Engineer: The target is a DUF2399 domain-containing protein from Micromonospora sp. KC723: MKHALTLREIRRLAPLRLAPQTVHVCENPRVLEAAADVGAAAAIVCTMGNPTTVTLALLDAVMESPDVRLLYHGDFDWPGIAIADRIMRRYHAQPWQFMAADYRWAVAQATERGTPQQPLTGRASETPWDPALSSAMAETATAIHEEAVIGRLLDDLRRRR

The starting design is a 63-residue minibinder: MFKFPLPEEIKSGAILLNPPPPDPGEPLAIALYEDKDGNVYLEELYSDEEIREFIRQFRRRRR

How does it sit?

Analyst: Every structure and change in binding here is predicted, not measured. In the binder's first strand, Ile15 and Leu17 make backbone hydrogen bonds with target Cys46 and Ile44. In its third strand, Val40 pairs likewise with target Leu5. Its helix lies against target Pro29, Glu33, Ala36 and Met48.

Engineer: Evaluate the binder mutations Ala14 to Ile, Leu42 to Tyr, Arg52 to His and Phe58 to Ile: better, worse or equivalent?

Analyst: A far worse binder, by prediction. Ile14 and Tyr42 add packing, and Ile58 still meets target Met48. On the helix, His52 has hydrogen bonds where arginine had salt bridges to target Glu33 and Asp37. Losing that charge may matter, but no mutation is isolated.

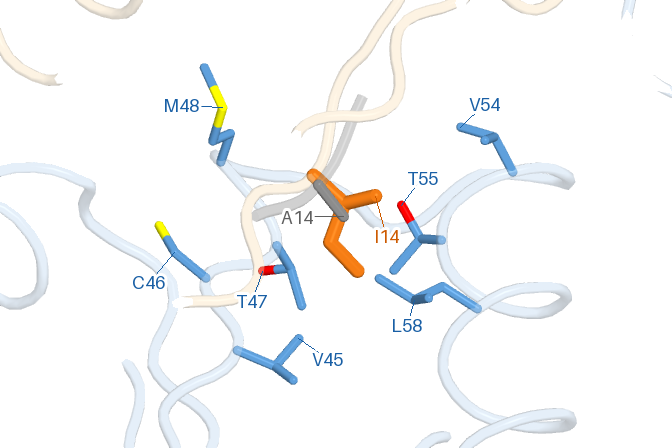
Ala14 to Ile, with the old side chain gray, the new one orange, and target residues including Val45, Thr55 and Leu58 blue. These views use one predicted model apiece and draw its polar contacts as dashes; the text goes by what most predictions agree on, which may be fewer bonds.

Engineer: Suppose I introduce Leu17 to Glu, Glu43 to Leu, Asp48 to Pro and Ile55 to Gln. What happens to binding?

Analyst: Predicted binding decreases. Glu17 keeps the strand pairing but loses leucine's packing against target Ala35 and Ile44, and a carboxylate probably suits that nonpolar patch poorly. The other mutated positions keep their partners, while binder Arg52 loses its salt bridge to target Glu33.

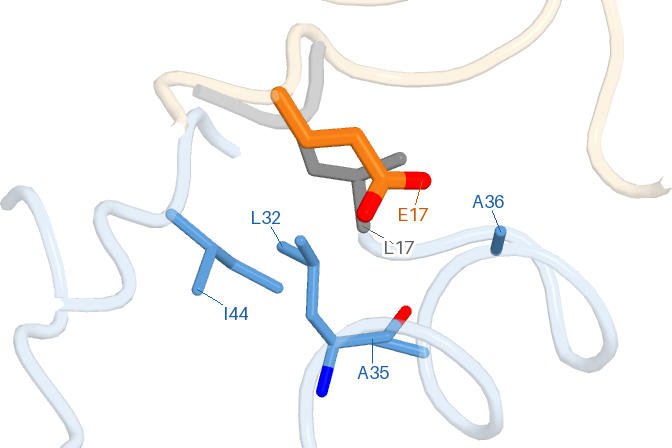
Leu17 to Glu beside target Leu32, Ala35, Ala36 and Ile44.

Engineer: Do Ala14 to Leu, Val40 to Tyr and Arg59 to Gln leave affinity intact?

Analyst: No, computed affinity drops sharply. Leu14 gains target Leu58, and Tyr40 reaches target Leu7 and Thr53. However, binder Glu34 leaves target Val54, and binder Arg52 no longer bridges to target Glu33. Those losses may outweigh the added packing.

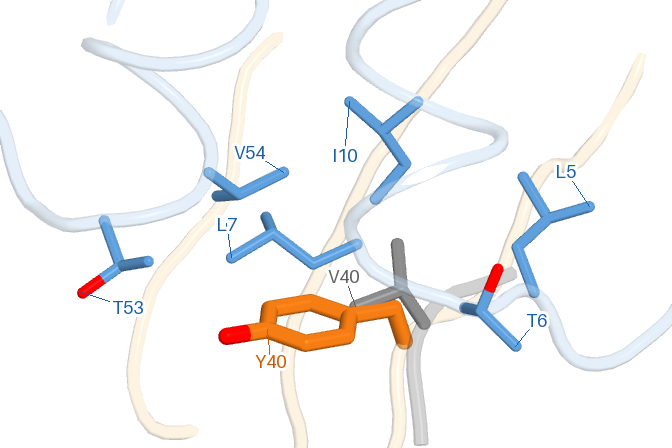
Val40 to Tyr among target Leu5, Leu7, Ile10, Thr53 and Val54.

Engineer: How does a variant with Leu17 to Ser, Leu42 to Val and Arg52 to Lys compare?

Analyst: It is predicted to be a worse binder. Small, polar Ser17 keeps the backbone bond but gives up all of leucine's packing, a plausible cost. Val42 still touches target Leu5, while Lys52 bridges to target Asp37 alone.

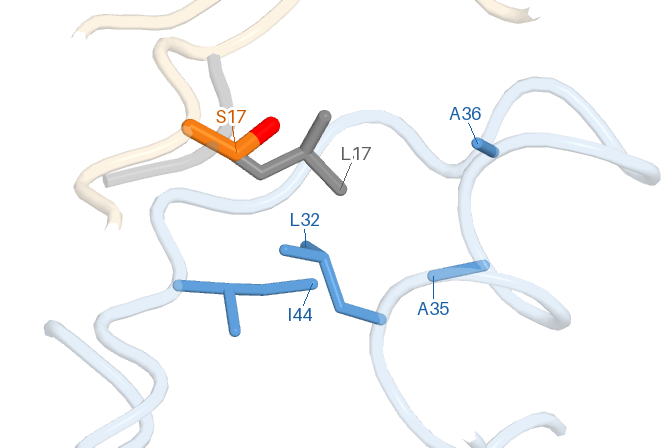
Leu17 to Ser beside target Leu32, Ala35, Ala36 and Ile44.

Engineer: What happens with Ser12 to Asp, Leu16 to Ile and Ile55 to Tyr?

Analyst: Modelled binding decreases greatly. Asp12 adds hydrogen bonds to target Thr55 and the Val54 backbone, Ile16 keeps its partners, and Tyr55 adds target Leu32. The helix, though, loses packing against target Ala36 and its salt bridge to target Glu33, so it may sit less well.

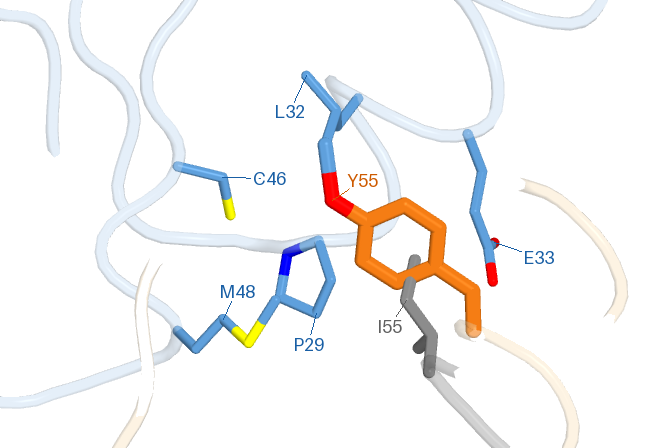
Ile55 to Tyr near target Pro29, Leu32 and Glu33.

Engineer: Is affinity preserved with Phe4 to Gln, Pro5 to Glu, Glu43 to Ser and Phe54 to Met?

Analyst: No, expected affinity falls steeply, and the variant cannot be placed reliably on the target. Beforehand, loop residue Phe4 rests against target Met1 and Lys2, and the other three make little or no contact. Without a dependable structure, the cause stays open.

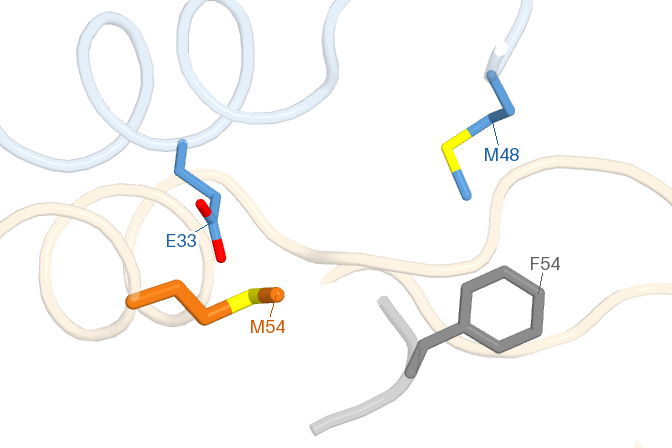
Phe54 to Met, overlaid on the earlier design's pose, with target Glu33 and Met48.

Engineer: Evaluate Ser12 to Gln, Arg52 to His and Phe58 to Leu.

Analyst: A worse binder, as modelled. Gln12 trades a hydrogen bond with target Thr52 for bonds to the backbone of target Thr47, Met48 and Asn50. Leu58 stays against target Met48. His52 again gives up the salt bridges, consistent with that acidic patch preferring a positive charge.

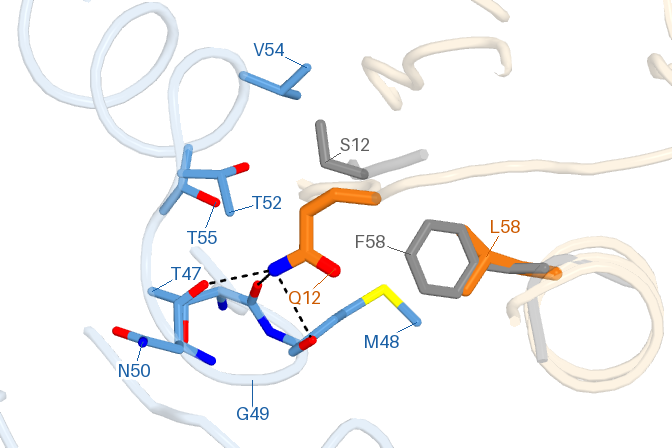
Ser12 to Gln and Phe58 to Leu around target Thr47, Met48, Asn50 and Thr52.

Engineer: Say I introduce Phe4 to Arg, Leu16 to Phe, Leu32 to Met and Phe58 to His. How does binding respond?

Analyst: It is predicted to decrease greatly. Phe16 spreads onto target Leu18, Ala43 and Val62, Met32 swaps target Val54 for Ile10, and His58 keeps target Met48. Possible costs are Arg4, which replaces packing with a positive charge near target Lys2, and lost contact with target Ala35 and Ala36.

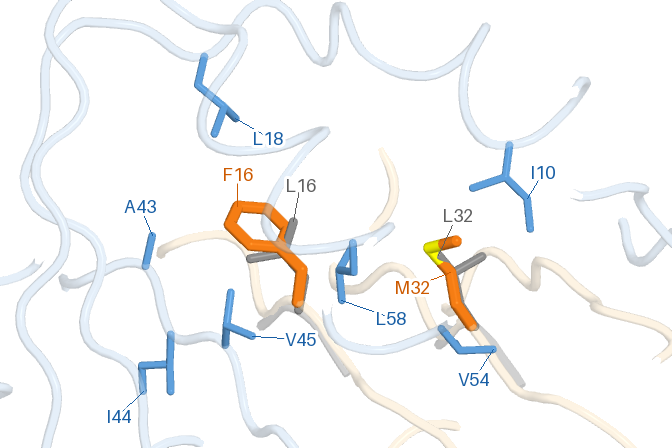
Leu16 to Phe and Leu32 to Met among target Ile10, Leu18, Val45 and Leu58.

Engineer: Do Ile15 to Met, Leu16 to Glu and Asn18 to Leu leave affinity intact?

Analyst: No, computed affinity drops heavily, and no trustworthy bound arrangement emerges. Glu16 would put a charge where leucine meets target Val45 and Leu58. Leu18's side chain cannot replace asparagine's hydrogen bonds to the backbone of target Ala40 and Ala42. Both are inferences from the old contacts.

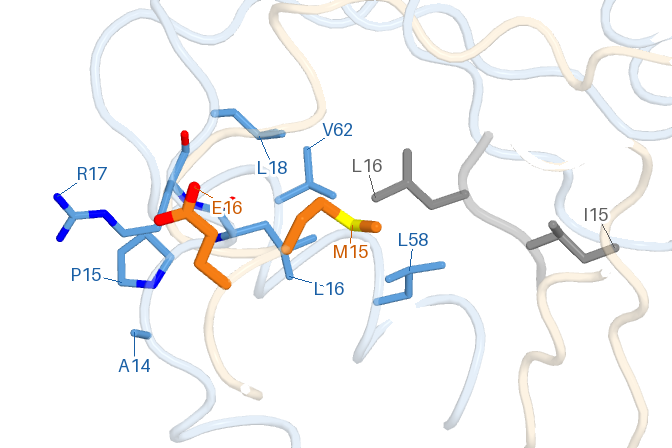
Ile15 to Met and Leu16 to Glu, overlaid on the earlier design's pose, with target Leu18, Leu58 and Val62.

Engineer: Ala14 to Val, Val40 to Leu and Phe58 to Arg: better, worse or equivalent?

Analyst: Far worse in the prediction, so the start remains the running best. Val14 adds target Val54 and Leu58, and Leu40 adds target Leu7. Arg58 sets a charge against nonpolar target Met48, which may be unfavorable, and binder Leu17 loses target Ala36.

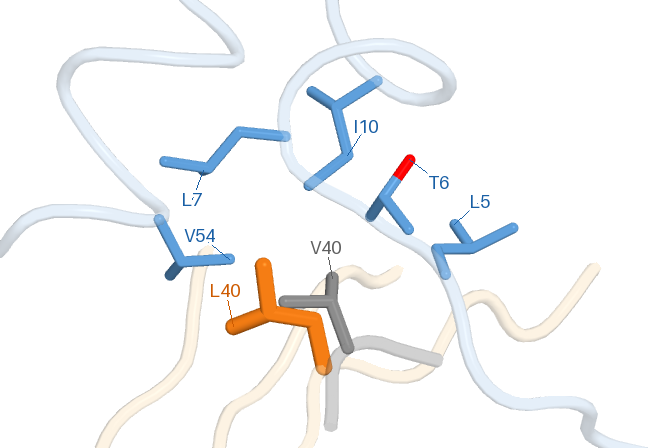
Val40 to Leu among target Leu5, Leu7, Ile10 and Val54.

Engineer: What happens to binding with Leu17 to Phe, Pro20 to Arg and Arg59 to Lys?

Analyst: Predicted binding increases, and all three mutations enter the running best. Phe17 keeps the strand pairing and covers target Leu32, Ala36 and Ile44, though no longer Ala35. Arg20 gives up proline's contact with target Leu18, and Lys59 only grazes target Pro29. Elsewhere, binder Leu16 gains target Val62. The ring plausibly suits its nonpolar patch, but the credit cannot be divided.

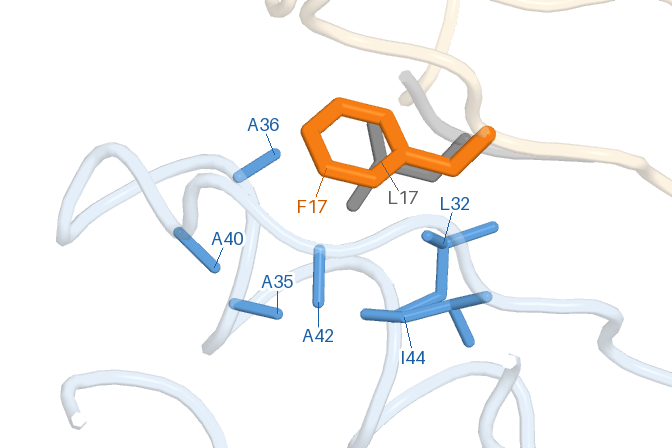
Leu17 to Phe beside target Leu32, Ala35, Ala36 and Ile44.

Engineer: On that design, do Arg20 to Phe, Val40 to Trp and Lys59 to Phe leave affinity intact?

Analyst: Yes, expected affinity is about the same, and the running best stays. Trp40 extends beyond target Val54 to Ile10, Thr53 and Ala57. Phe20 settles against target Ala41, and Phe59 against target Pro29 and Met48. There seems to be room for these rings, without a net benefit.

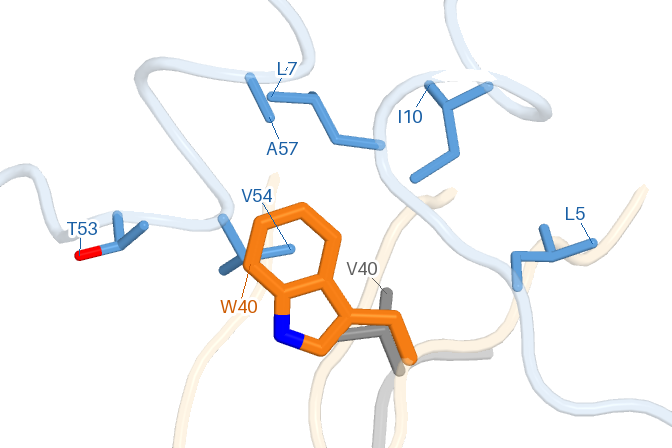
Val40 to Trp among target Ile10, Thr53, Val54 and Ala57.

Engineer: Evaluate Arg20 to Trp, Tyr41 to Asp and Leu42 to Gln.

Analyst: A far worse binder, as computed. Asp41 loses tyrosine's packing along target Lys2, His3 and Ala4, and Gln42 lets go of target Leu5. Trp20 gains a backbone bond to target Ala40, apparently too little to offset the third strand's lost packing.

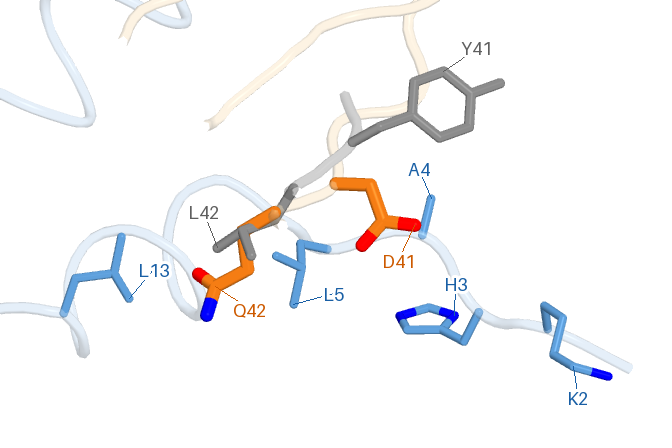
Tyr41 to Asp and Leu42 to Gln along target Lys2, His3, Ala4 and Leu5.

Engineer: Suppose I introduce Glu34 to Ile, Val40 to Pro, Ile55 to Tyr and Phe58 to Tyr. What happens?

Analyst: Modelled binding decreases greatly. Pro40 shifts its packing from target Val54 to Leu5, Thr6, Leu7 and Ile10. Ile34 and Tyr55 keep their partners, and Tyr58 adds target Pro29. Binder Glu43 loses a salt bridge to target Lys2, but the contacts do not clearly explain so large a fall.

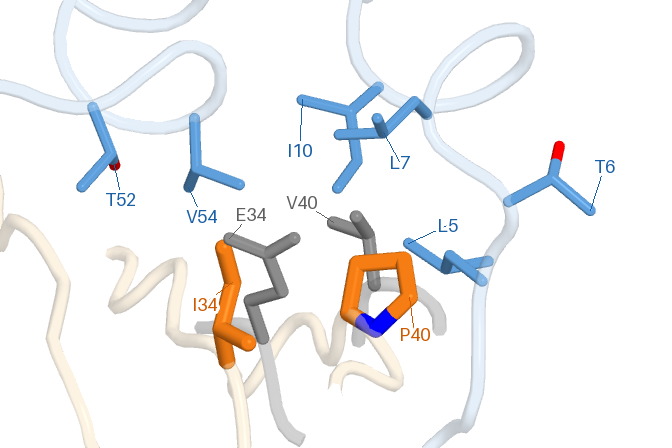
Val40 to Pro and Glu34 to Ile near target Leu5, Leu7, Ile10 and Val54.

Engineer: Does affinity hold with Gly13 to Asp, Phe17 to Leu, Pro19 to Glu and Ile51 to Val?

Analyst: No, predicted affinity drops sharply. Leu17 regains target Ala35, but Glu19 moves from target Ala41 and Ala42 to Pro20 and Gln21, and Val51 leaves target Leu32. Asp13 makes only glancing contact. The binder shifts, and its Ile15 loses the backbone bond to target Cys46, suggesting that disturbed strand pairing contributes.

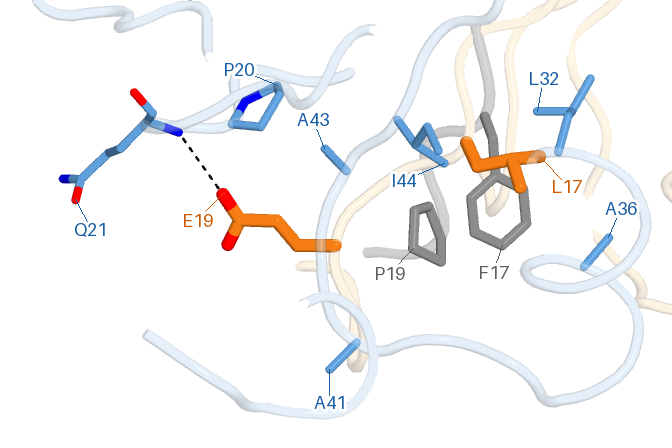
Phe17 to Leu and Pro19 to Glu with target Pro20, Gln21, Leu32 and Ile44.

Engineer: Arg20 to Glu, Val40 to Pro and Ile51 to Leu: better, worse or equivalent?

Analyst: About equivalent by prediction, so none is carried forward. Glu20 rests against target Ala41, and Leu51 keeps target Leu32. Pro40 trades target Val54 for Leu5, Thr6 and Ile10 and retains the backbone bond, presumably through its carbonyl. Proline here is therefore unlikely to explain the earlier fall by itself.

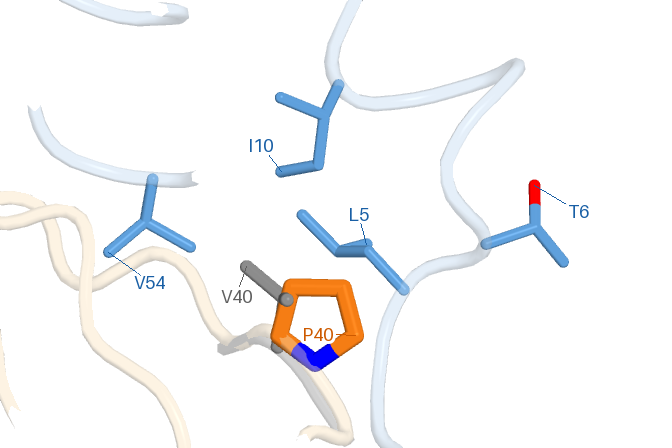
Val40 to Pro beside target Leu5, Thr6, Ile10 and Val54.

Engineer: What happens with Ala14 to Val, Phe17 to Val, Ile51 to Leu and Phe58 to Tyr?

Analyst: Computed binding increases, making this the running best. Val14 adds target Leu58 to Thr55. Val17 keeps the backbone bond but packs only against target Leu32, which Leu51 now just brushes. Tyr58 stays on target Met48. Binder Arg20 gains target Ala36 and Gly39, perhaps using room the ring vacates, while binder Leu16 loses target Leu58 and Val62. Valine generally suits strands, but Val14 and Tyr58 also appear in far worse variants, so no single mutation earns the credit.

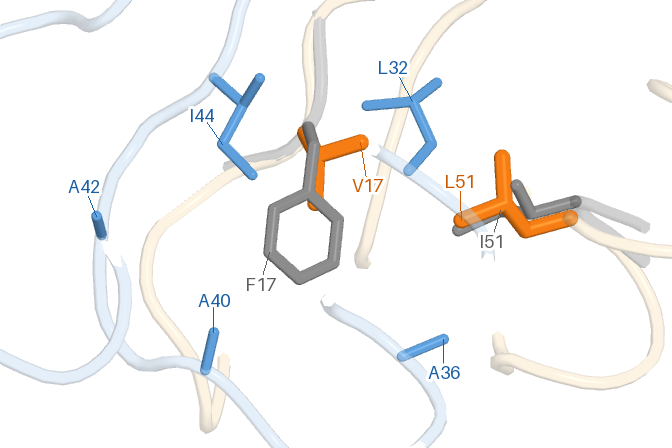
Phe17 to Val and Ile51 to Leu near target Leu32, Ala36 and Ile44.

Engineer: Which design is best overall?

Analyst: That one, predicted to bind far better than the start, with a confidently modelled interface. It carries Val14, Val17, Arg20, Leu51, Tyr58 and Lys59: MFKFPLPEEIKSGVILVNPRPPDPGEPLAIALYEDKDGNVYLEELYSDEELREFIRQYKRRRR

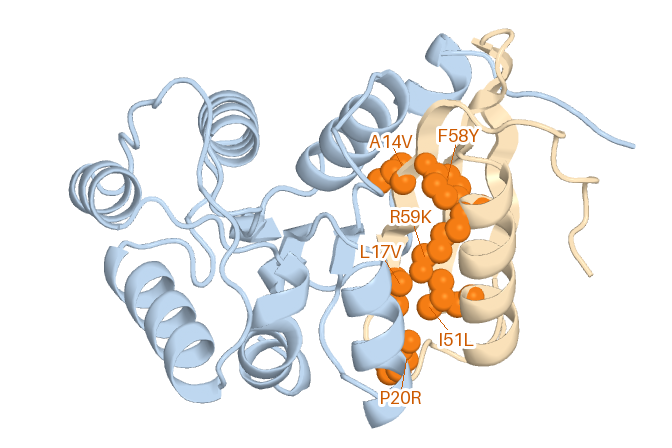
The final complex, with the target pale blue, the binder pale orange, and side chains that differ from the start as orange spheres.

Engineer: What does this target want from a binder?

Analyst: The predictions favor backbone pairing from binder positions 15, 17 and 40 to target Cys46, Ile44 and Leu5, with nonpolar side chains at binder positions 14 to 17. They favor aromatic Tyr41 and aliphatic Leu42 along the target's N-terminal stretch. On the helix, they favor Ile55 against target Pro29, an aromatic residue at 58 over target Met48, and positive charges at 52 and 59 facing target Asp37 and Glu33. Binder positions 20 and 40 can tolerate varied side chains.

They disfavor variants with polar residues at binder positions 16, 17 or 42, aspartate at 41, histidine at 52, or a replacement for Phe4, and extra contacts alone promise no gain. Because the mutations come in groups, each of these preferences is an inference.